# Minibinder design against an Oscillospiraceae HTH hxlR-type domain-containing protein

Target sequence: MKSQNPRELSPVEVCFRLVGGKYKGAILWYLAKKGPLRFSELVKSLPQVNPKMLTQQLRAMELDGVVSRTVYPEVPLRVEYAITPFGASLFPVIQAAHQWGLNYVRGLPEEQAPHTPKSRPCYQEDWQP

Starting binder: SRARREALRELKRLEEAAERMGNEQLAQTFRFLHEQVRENPRMSGPSAERMVEEAREYFRQNQ

Here is the predicted structure of the unmutated complex.
Amino acid sequence: MKSQNPRELSPVEVCFRLVGGKYKGAILWYLAKKGPLRFSELVKSLPQVNPKMLTQQLRAMELDGVVSRTVYPEVPLRVEYAITPFGASLFPVIQAAHQWGLNYVRGLPEEQAPHTPKSRPCYQEDWQP
Amino acid sequence: SRARREALRELKRLEEAAERMGNEQLAQTFRFLHEQVRENPRMSGPSAERMVEEAREYFRQNQ
């Protein structure tokens, strides 16, 4: 995380350092569209991501200031993850990547299109975040 | 909730303030946050209050 001065990276590399980690773009997308969310709600939104990996990515995103983790002293205790305003400032990049990926996959020839899992609602007709 | 409605008003105010500054990226950020609150009618009062607190701090940092 702090092993390299961001000013030594190209502007694209700076951005990808924040959102290019495994599943970080997807996490940011769901938090932006449906947050704040509890951990269990994120697990349901990202069935392809095991919970250990989700925890690791959320911790990294919290350290980078993209996501906040808040413990509300309610009974029972409520823990929520939410996009921060800094994280929200990255959303235009995430939205562009999402749209590009959607168009790319939908445009693949049927012979070369991988089977799209039904559990990934982002590829389904009429899907909305 | 009252807190959610207050958050919608405050986020709109911050968006407009950013627009008056000519800072479109900042305005877009508050527009996204406003949309998140609007699309989440069940957002808790404490969650809405925290979002406003964070949004105000972010605005100050980006003046």
């Amino acid at each position: 995380m702090k092993s390299q001065n961001p000013r030594e990276l190209s502007p694209v590399e700076v951005c990808f350092r924040l959102v290019g980690g495994k599943y970080k773009g997807a996490i940011l997308w769901y938090l932006a569209k449906k947050g704040p969310l509890r951990f269990s709600e994120l697990v349901k939104s990202l069935p392809q991501v095991n919970p250990k990996m989700l925890t690791q990515q959320l911790r990294a995103m919290e350290l980078d200031g993209v996501v906040s983790r808040t413990v509300y002293p309610e009974v029972p205790l409520r823990v929520e993850y939410a996009i921060t305003p800094f994280g929200a400032s990255l959303f235009p990049v995430i939205q562009a990547a999402h749209q590009w990926g959607l168009n790319y996959v939908r445009g693949l020839p049927e012979e070369q299109a991988p089977h799209t899992p039904k559990s990934r609602p982002c590829y389904q007709e009429d899907w909305q975040p | 909730s009252r807190a959610r409605r207050e958050a919608l008003r405050e986020l709109k105010r911050l968006e407009e303030a950013a627009e008056r500054m000519g800072n479109e990226q900042l305005a877009q950020t508050f527009r996204f946050l406003h949309e998140q609150v609007r699309e989440n009618p069940r957002m808790s009062g404490p969650s809405a209050e925290r979002m406003v607190e964070e949004a105000r701090e972010y605005f100050r940092q980006n003046q």

All structures were computed rather than measured, and changes in binding reflect how a structure prediction model rated each variant's interface.

## 1. Glutamate 54 to arginine

Glu54, on the binder's third helix, rested against target Pro85. Changing it to arginine lowered predicted affinity, and the starting design was kept. The variant could not be placed reliably on the target, perhaps because arginine's extra length or positive charge suited this spot poorly.

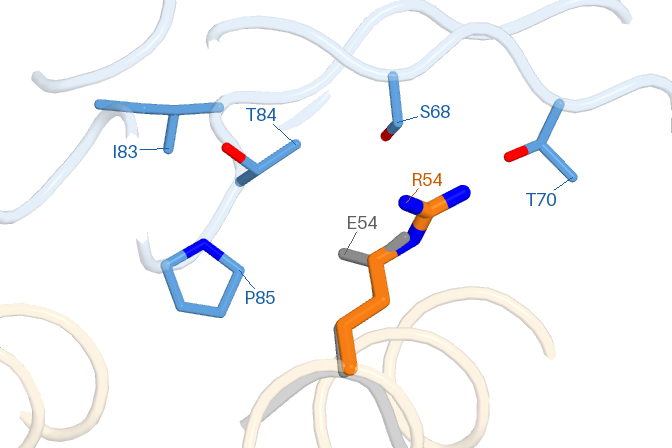
Glutamate 54 (gray) to arginine (orange), with target Ser68, Thr70, Ile83, Thr84 and Pro85 (blue). Only one of the repeated predictions is pictured each time, with dashes for its possible hydrogen bonds; a bond that most other predictions lack is treated as absent in the text.

## 2. Phenylalanine 32 to asparagine

Phe32, on the binder's second helix, lay against target Phe91. With asparagine there, predicted affinity fell sharply. No dependable binding mode emerged, probably because a small polar amide could not replace the contact between aromatic rings.

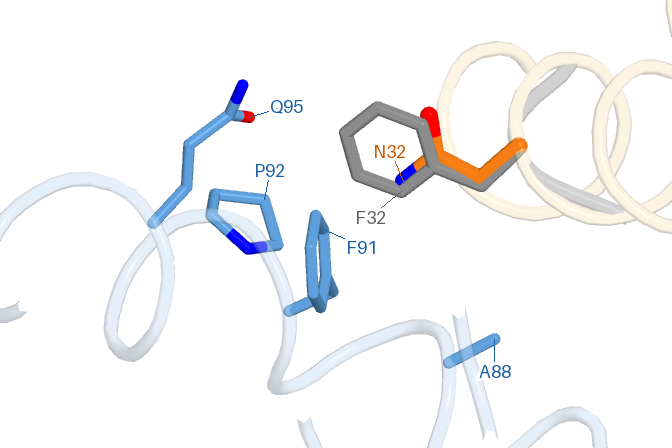
Phenylalanine 32 to asparagine, overlaid on the earlier pose, with target Ala88, Phe91, Pro92 and Gln95.

## 3. Phenylalanine 32 to lysine

Binder Phe32, the partner of target Phe91, next became lysine. This variant was expected to be a much weaker binder, and its placement was uncertain. Lysine offered a long carbon chain but no ring, and likely brought a charge to a nonpolar patch.

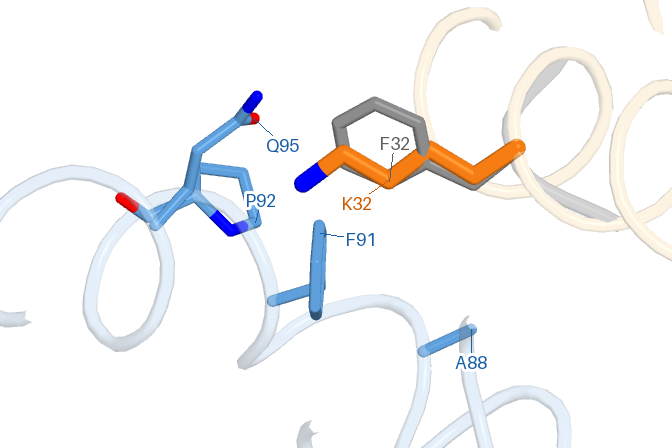
Phenylalanine 32 to lysine, overlaid on the earlier pose, with target Ala88, Phe91, Pro92 and Gln95.

## 4. Threonine 29 to leucine

Thr29, on the binder's second helix, nestled against Pro85, Ala88 and Ser89 of a target helix. Leucine in its place reduced predicted affinity. The modelled complex was unreliable, but the site may have been too shallow for a larger side chain.

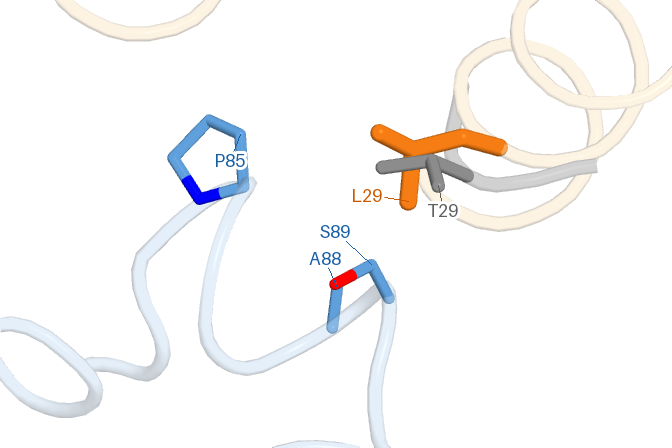
Threonine 29 to leucine, with target Pro85, Ala88 and Ser89.

## 5. Tyrosine 58 to isoleucine

Tyr58, on the binder's third helix, covered target Pro85 and Phe86. The mutation to isoleucine caused a steep fall in predicted affinity and left the pose in doubt. Flat aromatic rings pack well against proline and phenylalanine, which a shorter, branched side chain probably could not match.

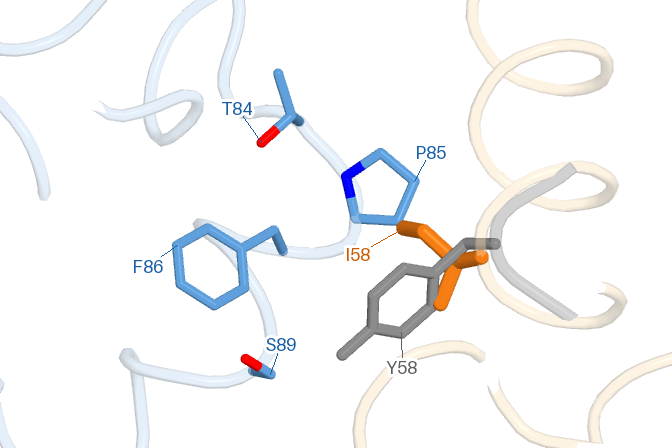
Tyrosine 58 to isoleucine, overlaid on the earlier pose, with target Thr84, Pro85, Phe86 and Ser89.

## 6. Arginine 50 to leucine

Arg50 reached from the binder's third helix to Thr70 on a target strand. The leucine variant was expected to bind far more weakly. It had no trustworthy pose, and arginine's reach or charged tip may have been needed over these polar strands.

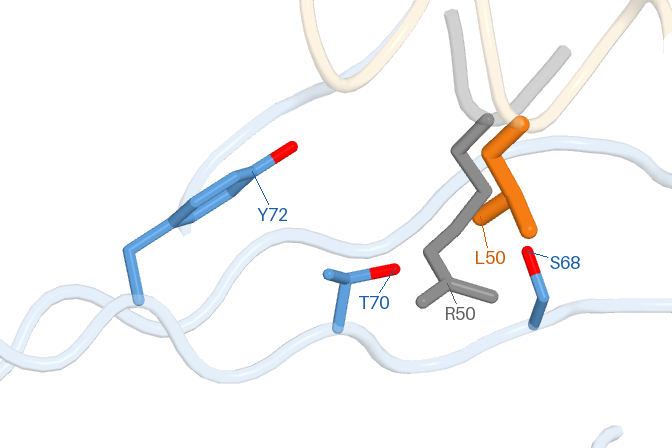
Arginine 50 to leucine, with target Ser68, Thr70 and Tyr72.

## 7. Threonine 29 to histidine

This step put histidine in place of binder Thr29, which touched target Pro85, Ala88 and Ser89. Predicted affinity dropped steeply, and the binder's position became uncertain. A rigid, polar ring was probably hard to fit so close to the target helix.

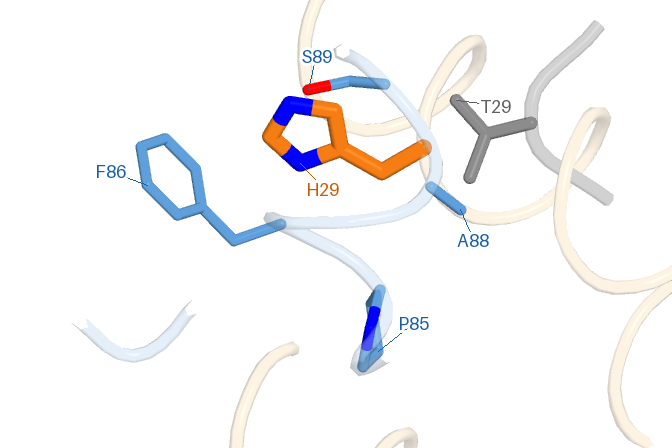
Threonine 29 to histidine, with target Pro85, Phe86, Ala88 and Ser89.

## 8. Threonine 29 to aspartate

Aspartate, similar in size but charged, replaced binder Thr29 against target Pro85, Ala88 and Ser89. A large loss of predicted affinity followed, with no convincing pose. Smallness alone seemed insufficient, since a carboxylate is costly to shield from water and lacks threonine's methyl group.

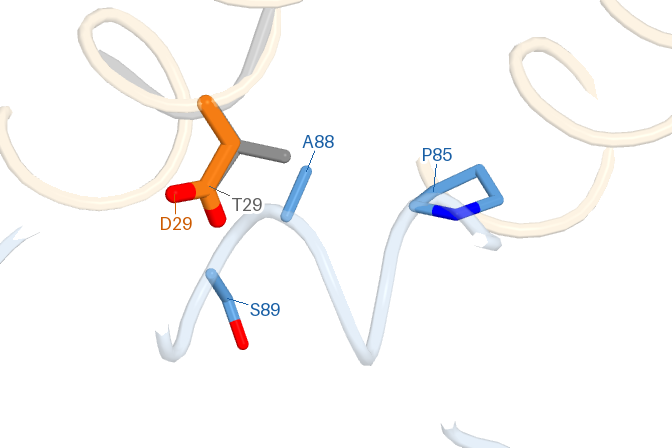
Threonine 29 to aspartate, overlaid on the earlier pose, with target Pro85, Ala88 and Ser89.

## 9. Arginine 50 to tryptophan

Binder Arg50, which leaned on target Thr70, became tryptophan. The result was expected to be a weaker binder. The ring settled against target Ser68, Ala82 and Thr84 instead of Thr70. Its size may have preserved some reach, but the new packing apparently did not compensate for losing arginine.

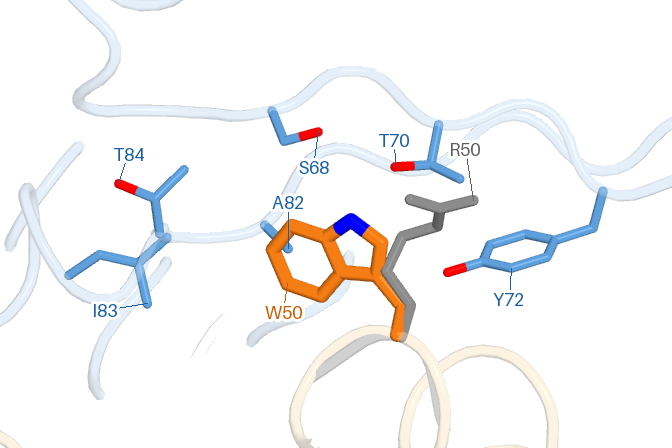
Arginine 50 to tryptophan, with target Ser68, Thr70, Tyr72, Ala82, Ile83 and Thr84.

## 10. Leucine 33 to valine

Leu33, on the binder's second helix, packed against target Pro85 and Ala88. Shortening it to valine lowered predicted affinity. Valine lost Pro85 and only grazed Ala88, likely leaving a gap in the nonpolar packing. Binder Glu54 gained a hydrogen bond to target Ser68, which did not offset the loss.

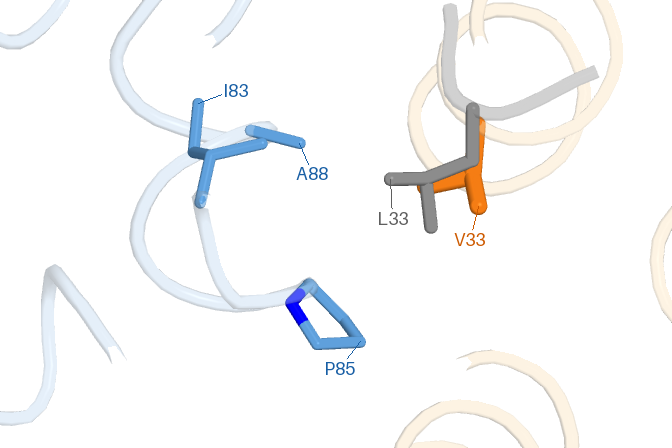
Leucine 33 to valine, with target Ile83, Pro85 and Ala88.

## 11. Tyrosine 58 to aspartate

Binder Tyr58, lying over target Pro85 and Phe86, was exchanged for aspartate. Predicted affinity plunged, and no reliable complex was obtained. The mutation probably removed ring packing while leaving a charge beside nonpolar residues.

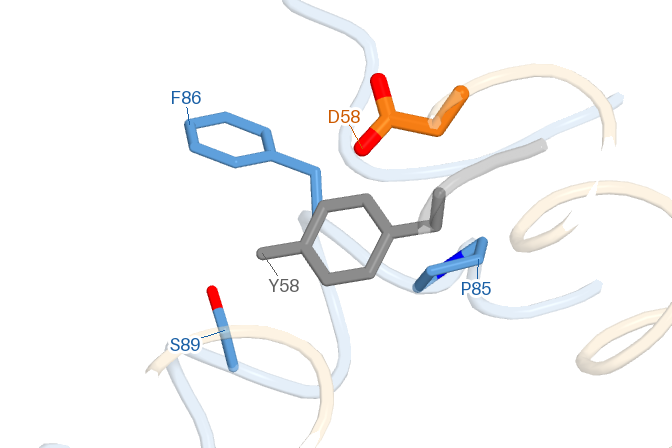
Tyrosine 58 to aspartate, with target Pro85, Phe86 and Ser89.

## 12. Tyrosine 58 to leucine

Leucine took the place of binder Tyr58 against target Pro85 and Phe86. This variant was expected to be a far weaker binder, and its pose was doubtful. Leucine favors helices more than isoleucine does, so their shared outcome pointed to the missing ring rather than helix stability.

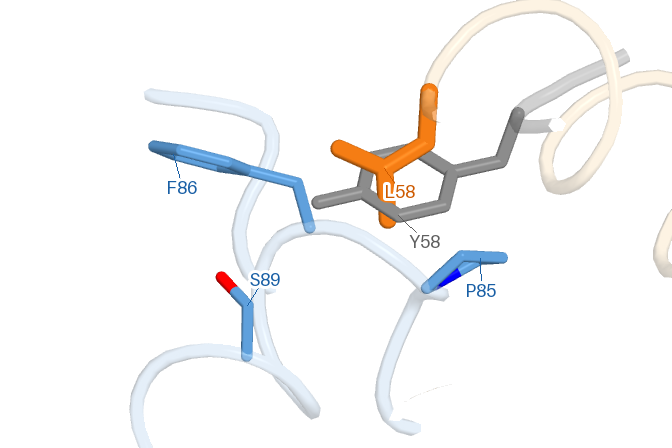
Tyrosine 58 to leucine, with target Pro85, Phe86 and Ser89.

## 13. Alanine 55 to leucine

Ala55, on the binder's third helix, just brushed target Pro85. Enlarging it to leucine cut predicted affinity severely, so the starting design remained the best design so far. No firm placement was found, and leucine may have crowded Pro85 or the binder's own helices.

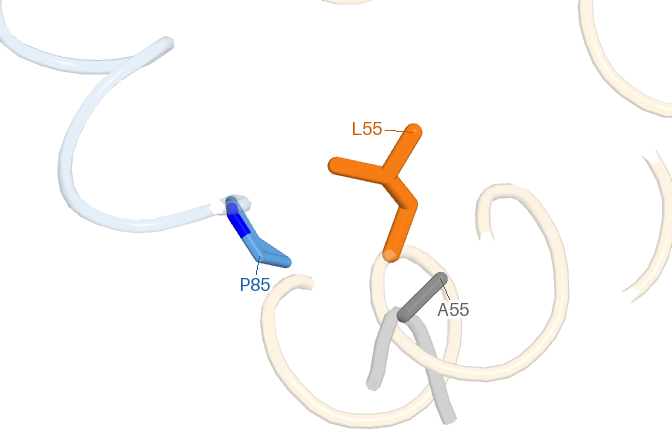
Alanine 55 to leucine, with target Pro85.

## 14. Glutamate 54 to glutamine

Binder Glu54, in contact with target Pro85, became glutamine. Predicted affinity rose, and this became the best design so far. Gln54 kept the Pro85 contact and formed a hydrogen bond to target Ser68. Glutamate had also made that bond in step 10, so the benefit may have come partly from removing a charge while preserving length.

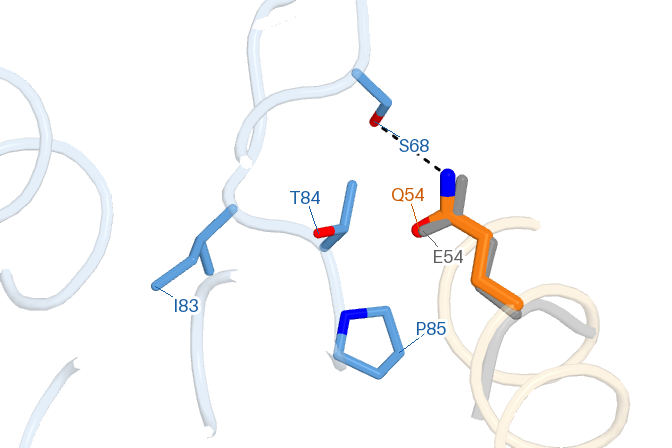
Glutamate 54 to glutamine, with target Ser68, Ile83, Thr84 and Pro85.

## 15. Arginine 50 to aspartate

In the Gln54 design, binder Arg50 only skimmed target Thr70 and Tyr72. Changing it to aspartate sent predicted affinity far down, and arginine was retained.

Asp50 packed against and hydrogen-bonded to target Tyr72, and binder Ser44 gained a hydrogen bond to target Arg78, but Gln54 lost its bond to Ser68. These contacts did not explain so large a fall. Arginine's length or positive charge may have mattered more than its light touch suggested.

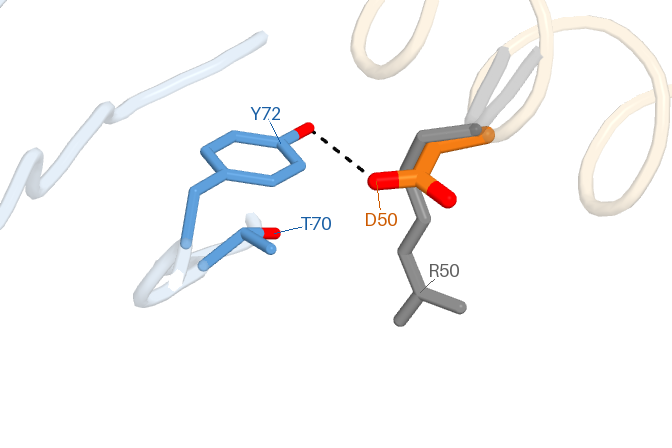
Arginine 50 to aspartate, with target Thr70 and Tyr72.

## 16. Glutamine 36 to methionine

Gln36, on the binder's second helix, hydrogen-bonded to the backbone of target Leu31 and Ala32. The methionine variant was expected to be a stronger binder and became the best design so far, carrying Gln54 with it.

Met36 packed against target Ala32, Gly35 and Ile83. The glutamine's hydrogen bonds disappeared, as did one from binder Asn40 to the backbone of target Gly35. Covering this nonpolar patch with a flexible, hydrophobic side chain was apparently worth more than those bonds.

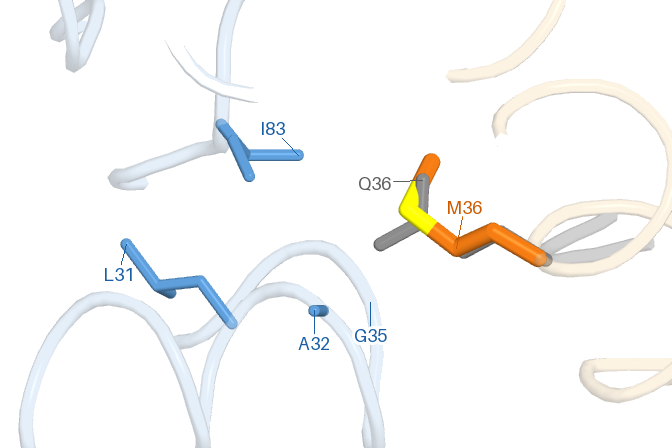
Glutamine 36 to methionine, with target Leu31, Ala32, Gly35 and Ile83.

## 17. Tyrosine 58 to isoleucine

Binder Tyr58, still against target Pro85 and Phe86, was changed to isoleucine with Met36 and Gln54 now present. Predicted affinity fell heavily, and tyrosine stayed. The pose was again unreliable, suggesting that the gains elsewhere could not replace the ring.

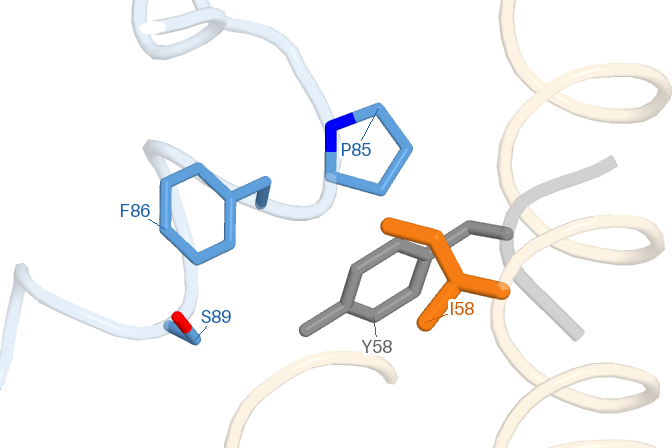
Tyrosine 58 to isoleucine, with target Pro85, Phe86 and Ser89.

## The final design

The best design overall came from step 16 and combined glutamate 54 to glutamine with glutamine 36 to methionine. Its interface was modelled with confidence, and its predicted affinity was far above that of the starting design.

Final binder: SRARREALRELKRLEEAAERMGNEQLAQTFRFLHEMVRENPRMSGPSAERMVEQAREYFRQNQ

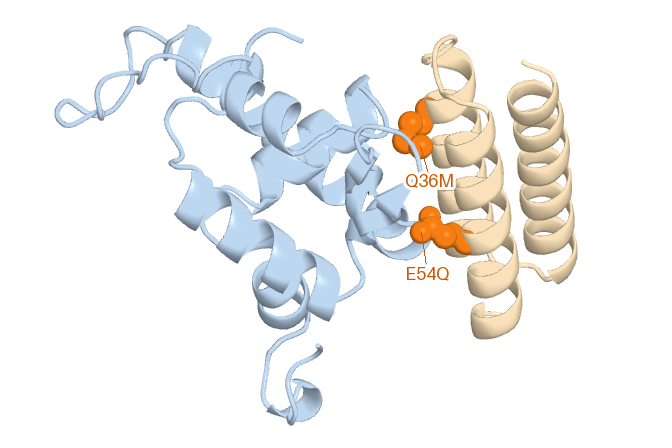
The final complex, with the target pale blue, the binder pale orange and the changed side chains as orange spheres.

## What the predictions favored

The interface centered on the target helix bearing Pro85, Phe86, Ala88 and Phe91. Against it, the predictions favored aromatic rings at binder positions 32 and 58, a compact, uncharged threonine at 29, leucine's reach at 33 and a small alanine at 55. Hydrophobic methionine at 36 suited target Ala32, Gly35 and Ile83.

Toward the target's strands, they favored neutral glutamine at binder position 54 and arginine at 50. Binder Met43 on target Pro36, Pro46 on Tyr72 and Ser47 hydrogen-bonded to Glu80 completed the interface, but were never varied.

The predictions argued against removing either ring, adding bulk at 29 or 55, shortening 33, replacing Arg50, or putting a charge at 29, 32, 54 or 58. Extra hydrogen bonds alone did not ensure higher predicted affinity, whereas close nonpolar packing appeared to matter more.